# Reading an antibody interface with an FeS cluster biogenesis protein

The starting design is an antibody Fv that sits across a helix and neighbouring strands and loops of its target, an FeS cluster biogenesis domain-containing protein from unclassified Bacillota. All structures and effects described here come from computation, with none measured by experiment.

Target sequence: MRITDNAKIVLQKVMLENERDCLWVGLQETCCGTSISVALAIAAEDDKVIEINGVPVIMQLEAVERADSIEIDEKDGQLFFNDTQAADCANCSH

Starting design: VH: EVQLQQSGPELVKPGASVKMSCKASGYTYPFDLLHWVKQKPGQGLEWIGYIVPGVDFTKYNEKFKGKATLTSDKSSSTAYMELSSLASEDSAVYYCARGRLRRPFDYWGQGTLVTVSA VL: NIMMTQSPSSLAVSAGEKVTMSCKSSQSLLDEDRGKDGLAWYQQKPGQSPKLLIYWASTRYSGVPDRFTGSGSGTDFTLTISSVQAEDLAVYYCHQHLLGRTFGGGTKLEIK

Modelled complex:
């Protein structure tokens, strides 16, 4: 997973304003297969925290491979994901 | 093994400013907060605010906005607090303390005594 | 803002006695992400910096003797010293470590 310098600035501000000190990254099942779930979190003493461009991340083991295609970027003050391995997905029945 | 070393005591006149330092050594977490705490002689502890070193982010107790200014220098692992417009009620020991978000202050500096005297 | 109230403001006991002191918060200190109460206790001996004793209401910090016990939940918390020793002469502060970093007013413990 990558975090751009512009996204870093927004992430650090949003995390600290919301009283959160890390990102939690896990897998999420969708009707089109697996994707990444990202949330703000507080790291516990026994959490394995990695650093990505100065941002602490709790990366779930099952998410590591899928997260490799994800970049967190910023546009107009908003965070978004670039996904280089996103599959084509028609509208799901949900 | 985290150590916080604070600058020495200050004797200052009313109306002046003072800037004190807190140098950290040992293990650091990217979002470690450096807190500042005031203790007047014979009185309790009062939280001033925190800075996240290397990030332009501070949070202040509203009571200390305009009185205290928190800055840091990531390259030297040093945080600073400046107190402005000093008055007799600002005479206190000022501690720096380390703690992560939603965590206690597990490491404390030795304190900086500020005495405001004519 | 979370207000923290400690009682009593001071007490004196003989060495070997059991001591309890109270800390009450104006709001629940439950951290729902952790399932634990965000309350700490500090000991400040004369002329020294505060030292962490207890955090998450009941977890002893490294090196803290077993005679110190934290208990309680929600808004009501207690520090207990099961057999007070002469070296326990200090002011004890509670502290909520969730939001705003509020300290209690302190409880001064004296040994007769």
């Amino acid at each position: 997973m990558r975090i751009t310098d512009n996204a870093k600035i927004v992430l650090q501000k949003v995390m600290l304003e919301n009283e959160r000190d890390c990102l939690w990254v896990g897998l999420q099942e969708t009707c089109c297969g697996t994707s990444i779930s990202v949330a703000l979190a507080i790291a516990a003493e026994d959490d394995k925290v990695i650093e990505i461009n100065g941002v602490p991340v709790i990366m779930q083991l099952e998410a590591v491979e899928r997260a490799d295609s994800i970049e967190i970027d910023e546009k107009d003050g908003q965070l978004f994901f670039n996904d280089t391995q996103a599959a084509d997905c028609a509208n799901c029945s949900h | 093994e985290v150590q916080l070393q604070q600058s020495g005591p200050e004797l200052v006149k009313p109306g002046a400013s003072v800037k004190m330092s807190c140098k950290a050594s040992g293990y650091t977490y990217p979002f470690d907060l450096l807190h500042w705490v005031k203790q007047k002689p014979g009185q309790g502890l009062e939280w001033i605010g925190y800075i996240v070193p290397g990030v332009d982010f501070t949070k202040y107790n509203e009571k200390f906005k305009g009185k205290a200014t928190l800055t840091s220098d990531k390259s030297s692992s040093t945080a600073y607090m400046e107190l402005s417009s000093l008055a007799s009620e600002d005479s206190a020991v000022y501690y720096c303390a380390r703690g992560r978000l939603r965590r206690p202050f597990d490491y404390w500096g030795q304190g900086t005594l500020v005495t405001v005297s004519a | 803002n979370i207000m923290m109230t400690q009682s009593p403001s001071s007490l004196a006991v003989s060495a070997g006695e059991k001591v309890t002191m109270s800390c009450k918060s104006s709001q629940s200190l439950l951290d729902e992400d952790r399932g634990k109460d965000g309350l700490a206790w500090y000991q400040q001996k004369p002329g020294q910096s505060p030292k962490l004793l207890i955090y998450w209401a009941s977890t002893r910090y490294s090196g803290v003797p077993d005679r110190f016990t934290g208990s309680g939940s929600g808004t009501d918390f207690t520090l207990t010293i099961s057999s007070v020793q002469a070296e326990d002469l200090a002011v004890y502060y509670c502290h909520q470590h969730l939001l705003g970093r509020t300290f209690g007013g302190g409880t001064k413990l004296e040994i007769k």

Numbering runs sequentially along each chain. Antibody residues are labelled VH or VL, and unlabelled residues belong to the target.

VH supplies most of the interface. In CDR-H1, VH Tyr29 and VH Pro30 rest against Pro56, while VH Phe31 reaches from there to the helix carrying Gln12, Met15 and Leu16. CDR-H2 also covers this helix, and its VH Lys59 forms a salt bridge with Glu19. CDR-H3 pairs VH Arg100 with Asp21 and extends to the loop from Ile42 to Glu45, where VL Arg34 joins it.

Each mutant is built on, and compared with, the best design so far, called the incumbent.

## 1. VH Y29S and VH R103G

Combining Y29S in CDR-H1 with R103G in CDR-H3 greatly reduces predicted binding. In the starting design, VH Tyr29 hydrogen-bonds to the Asp21 backbone and lies against Asp21, Val49 and Pro56. VH Arg103 hydrogen-bonds to the Ala43 backbone and touches Glu45.

The mutant cannot be placed reliably on the target, so its contacts are unknown. Shortening both side chains plausibly removes two anchors, but their shares of the loss cannot be separated.

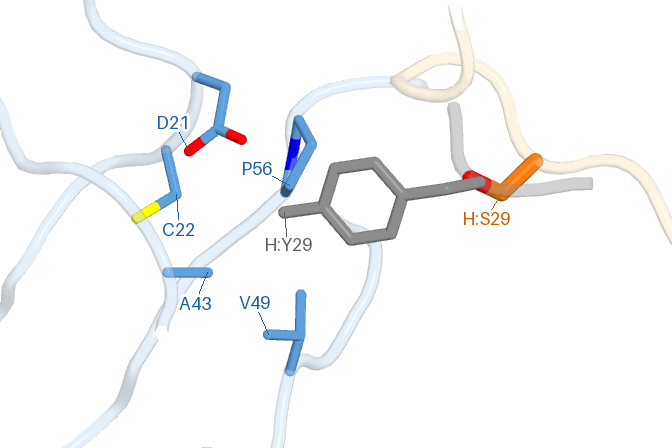
VH Y29S, laid onto the earlier design's pose near Asp21, Val49 and Pro56, with the old side chain gray, the new one orange and target residues blue. Here and below, any dashes link polar atoms that lie close in one sampled model; the text goes by what most predictions agree on, which may be fewer bonds.

## 2. VH L101N

Predicted binding is sharply reduced by L101N in CDR-H3. VH Leu101 nestles among Glu19, Arg20, Asp21 and Ile42, and with asparagine the model finds no dependable binding position. Even charged residues have nonpolar carbons in their side chains, so this site may suit a hydrocarbon better than an amide that needs hydrogen-bond partners.

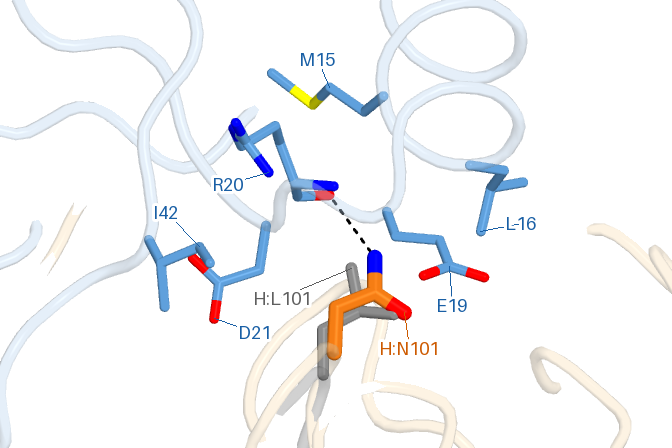
VH L101N beside Glu19, Arg20, Asp21 and Ile42.

## 3. VH G54K and VL L29V

Together, G54K in CDR-H2 and L29V in CDR-L1 are predicted to improve binding. Neither position touches the target consistently, before or after, so the contacts do not explain the gain, and neither substitution can be credited alone. Both are carried forward in the new incumbent.

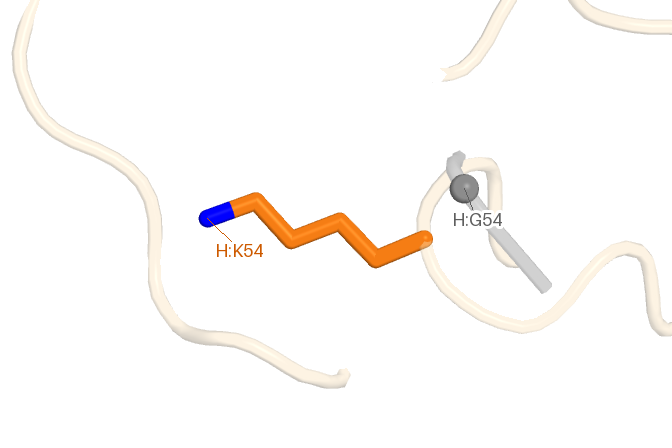
VH G54K, with no target residue near enough to be drawn.

## 4. VH L101P and VH R102N

The adjacent CDR-H3 substitutions L101P and R102N are predicted to impair binding. VH Pro101 keeps the leucine's contacts with Glu19, Arg20 and Asp21 but loses Ile42. VH Asn102 still touches Ile42, removes the positive charge that lay near Arg20, and hydrogen-bonds to the Glu19 backbone.

Elsewhere, VL Tyr55 gains a hydrogen bond to Glu45, while VH Tyr29 leaves Val49 and VH Arg103 leaves Glu45. Lost packing or proline's constraint on the loop may outweigh the polar gains, though neither substitution is tested alone.

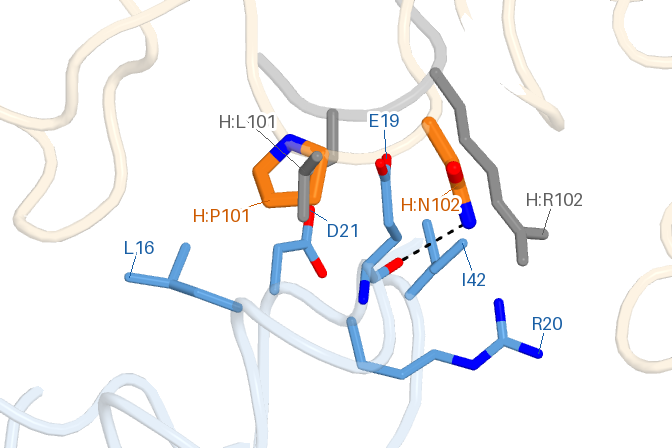
VH L101P and VH R102N near Glu19, Arg20, Asp21 and Ile42.

## 5. VH Y29L

With Y29L in CDR-H1, predicted binding is reduced. The incumbent's tyrosine bonds to the Asp21 backbone and touches Val49 and Pro56, whereas leucine makes no lasting contact. VH Leu101 also loses Ile42, and VH Arg103 loses Glu45. A shorter side chain without a hydroxyl apparently cannot span this site.

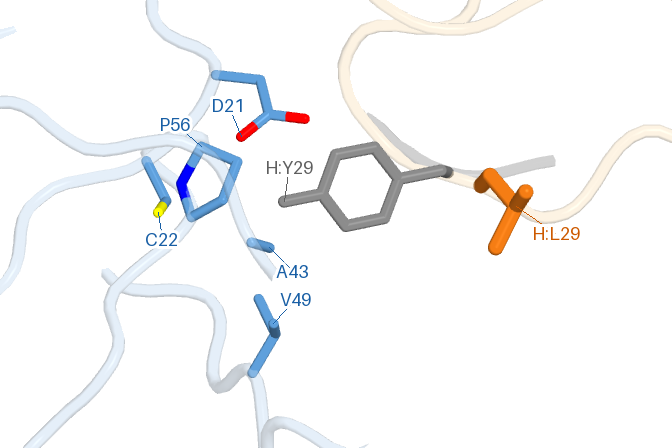
VH Y29L near Asp21, Val49 and Pro56.

## 6. VH F31M and VL L98R

Pairing F31M in CDR-H1 with L98R in CDR-L3 reduces predicted binding. VH Met31 retains the phenylalanine's contacts with Gln12, Met15, Leu16 and Pro56, but not Asp21. VL position 98 has no regular target contact as either residue.

The mutant falls short even though VH Arg100 gains a hydrogen bond to the Ala43 backbone and VH Arg103 a salt bridge with Glu45. Flexible methionine may fill the site less well than a flat ring, but the VL substitution could also contribute.

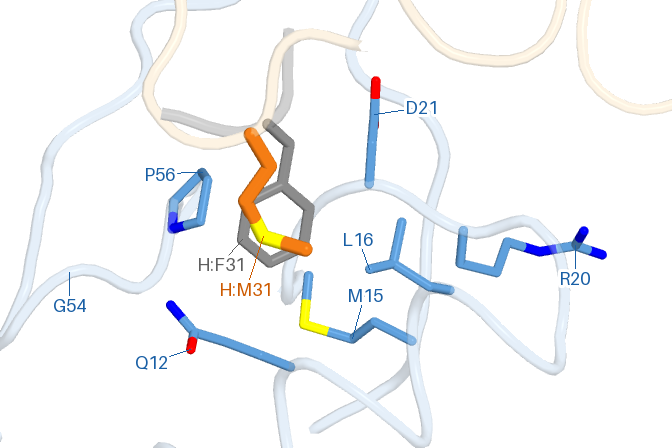
VH F31M among Gln12, Met15, Leu16, Asp21 and Pro56.

## 7. VH Y29S

On its own, Y29S is predicted to impair binding. Serine has a hydroxyl but little reach, and it keeps neither the bond to Asp21 nor the contacts with Val49 and Pro56. VH Pro30 also leaves Pro56, while VH Arg103 gains a salt bridge with Glu45.

The loss is milder than in mutant 1, which suggests that R103G contributed there, although the incumbents differ.

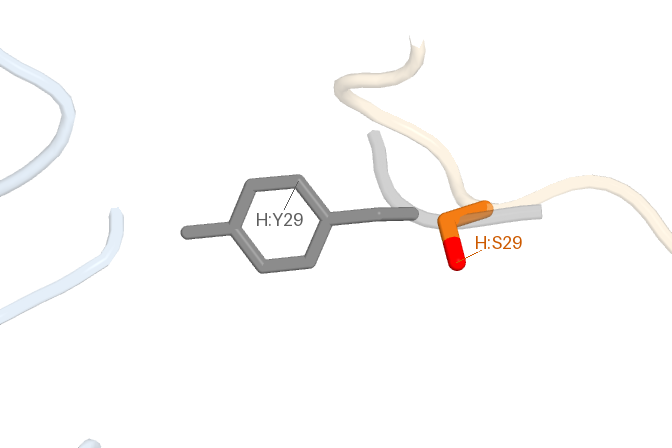
VH Y29S, with the old binder laid onto the new pose and no target residue near enough to be drawn.

## 8. VH F31I and VH R103W

Predicted binding is reduced when F31I in CDR-H1 accompanies R103W in CDR-H3. VH Ile31 holds Leu16 and Pro56 but gives up Gln12, Met15 and Asp21. VH Trp103 still touches Glu45 but lacks the arginine's bond to the Ala43 backbone, and VH Leu101 loses Ile42.

New hydrogen bonds, from VH Arg100 to the Ala43 backbone, VH Arg102 to the Glu19 backbone and VL Tyr55 to Glu45, do not compensate. Either substitution could be responsible.

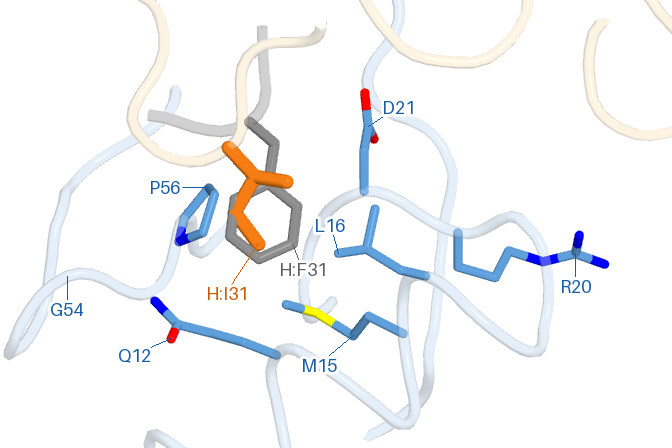
VH F31I near Gln12, Met15, Leu16, Asp21 and Pro56.

## 9. VH Y29F

Y29F, which removes only the hydroxyl, reduces predicted binding. The ring rests against Asp21 and Pro56, but the backbone hydrogen bond and the Val49 contact disappear. Taken with leucine and serine, this suggests that the position needs both the ring's reach and a hydrogen-bond donor at its tip.

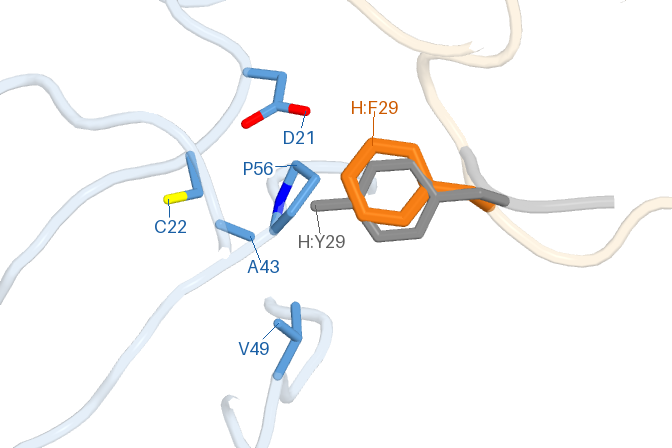
VH Y29F near Asp21, Val49 and Pro56.

## 10. VH L33F

Predicted binding is improved by L33F in CDR-H1. The leucine has no persistent target contact, whereas phenylalanine reaches Leu16 and Asp21. The backbone of VH Val55 also gains a hydrogen bond to Lys13, although VH Leu101 loses Ile42.

The larger ring probably fills spare room beside VH Phe31, covering more of the hydrophobic Leu16. This mutant becomes the incumbent.

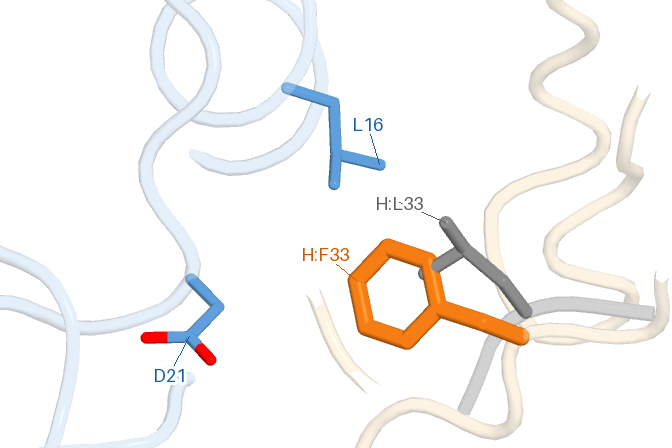
VH L33F beside Leu16 and Asp21.

## 11. VH Y29L

Repeated on the new incumbent, Y29L is again predicted to impair binding. The tyrosine's hydrogen bond and its contacts with Asp21, Val49 and Pro56 all vanish, while VH Arg103 picks up Ala44. The added ring at VH position 33 evidently does not make the tyrosine dispensable.

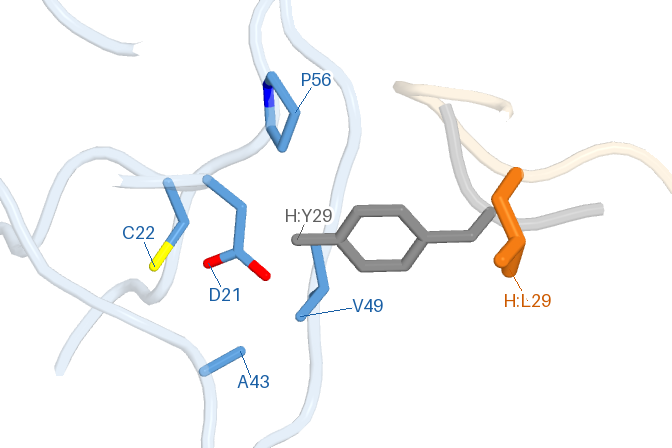
VH Y29L near Asp21, Val49 and Pro56.

## 12. VH F31V

F31V in CDR-H1 greatly reduces predicted binding. Valine keeps only Pro56, losing Gln12, Met15, Leu16 and Asp21, and the bond from VH Val55 to Lys13 goes too.

This single substitution isolates the position. From methionine to isoleucine to valine, contact with the helix progressively shrinks, which suggests that the site needs size and reach as well as hydrophobicity.

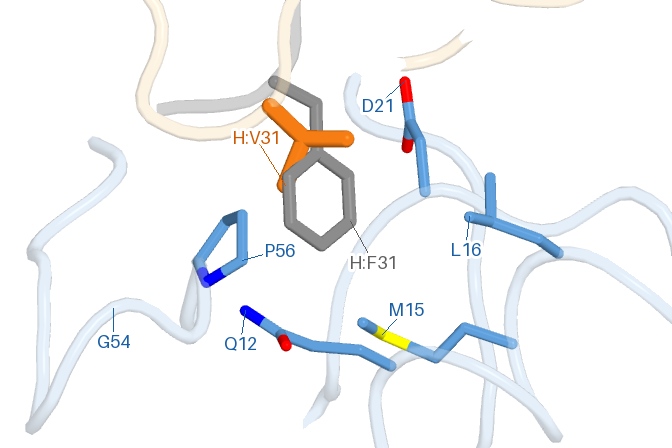
VH F31V near Gln12, Met15, Leu16, Asp21 and Pro56.

## 13. VH F57L

The CDR-H2 substitution F57L is predicted to impair binding severely. VH Phe57 lies against Leu16 and Glu17 on the helix. The mutant's placement is too uncertain to read contacts from, but a broad aromatic face may cover this surface in a way that leucine cannot.

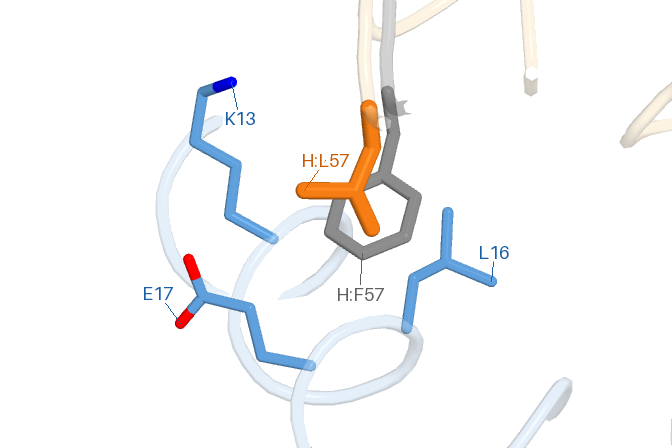
VH F57L near Lys13, Leu16 and Glu17.

## 14. VH R103I

With R103I in CDR-H3, predicted binding is greatly reduced. The incumbent's arginine hydrogen-bonds to the backbones of Ala43 and Ala44 and touches Glu45, while isoleucine does not engage the target. VH Phe31 also loses Asp21, and VH Arg100 loses its salt bridge to that residue.

A long, positively charged hydrogen-bond donor seems to suit this acidic loop, consistent with the losses in mutants carrying glycine or tryptophan here.

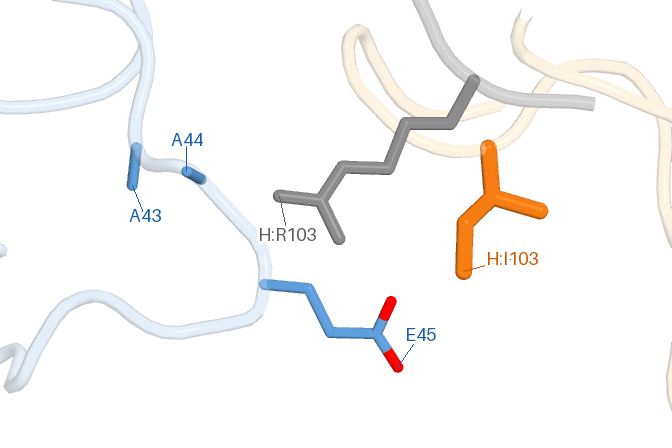
VH R103I beside Ala43, Ala44 and Glu45.

## 15. VH P53I

P53I in CDR-H2 is predicted to improve binding. Neither proline nor isoleucine makes sustained target contact, and the bond from VH Val55 to Lys13 is lost, so the contacts leave the gain unexplained. Removing proline might let the loop settle differently, but that is conjecture. The substitution is carried forward.

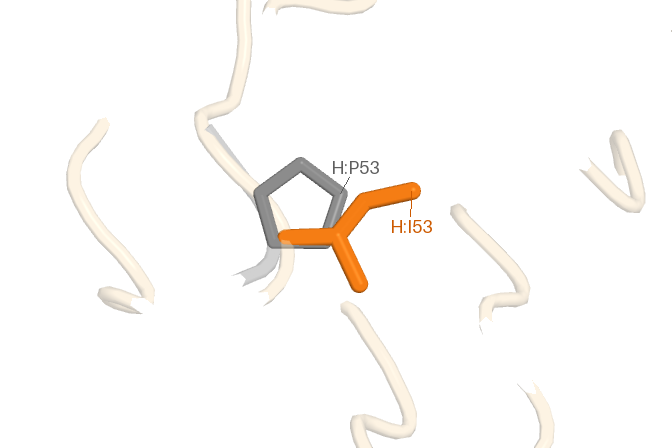
VH P53I, with no target residue near enough to be drawn.

## The final design

Mutant 15 is the best overall, combining VH L33F, VH P53I, VH G54K and VL L29V. Its predicted binding is greatly improved over the start, and its interface is modelled with confidence.

Final design: VH: EVQLQQSGPELVKPGASVKMSCKASGYTYPFDFLHWVKQKPGQGLEWIGYIVIKVDFTKYNEKFKGKATLTSDKSSSTAYMELSSLASEDSAVYYCARGRLRRPFDYWGQGTLVTVSA VL: NIMMTQSPSSLAVSAGEKVTMSCKSSQSVLDEDRGKDGLAWYQQKPGQSPKLLIYWASTRYSGVPDRFTGSGSGTDFTLTISSVQAEDLAVYYCHQHLLGRTFGGGTKLEIK

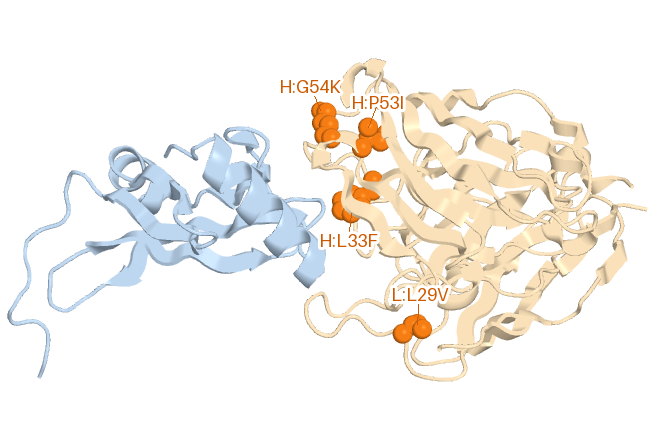
The whole final complex, with the target pale blue, the binder pale orange and side chains that differ from the start as orange spheres.

## What this target wants

The predictions favor aromatic cover around Leu16, supplied by phenylalanines at VH positions 31, 33 and 57. They favor tyrosine at VH position 29, to reach Pro56 and bond to the Asp21 backbone, and leucine at VH position 101, between Arg20 and Ile42. At VH position 103, they favor arginine for the backbone of Ala43 and Ala44. The salt bridges from VH Lys59 to Glu19 and VH Arg100 to Asp21 persist in the final design, though neither is tested directly.

The predictions argue against shrinking the aromatic side chains, removing the tyrosine hydroxyl, making VH position 101 polar or replacing VH Arg103 with a hydrophobic residue. New polar contacts elsewhere repeatedly fail to offset a weakened anchor. The favored route is to keep those anchors, fill the space beside them and explore nearby loop positions that do not touch the target.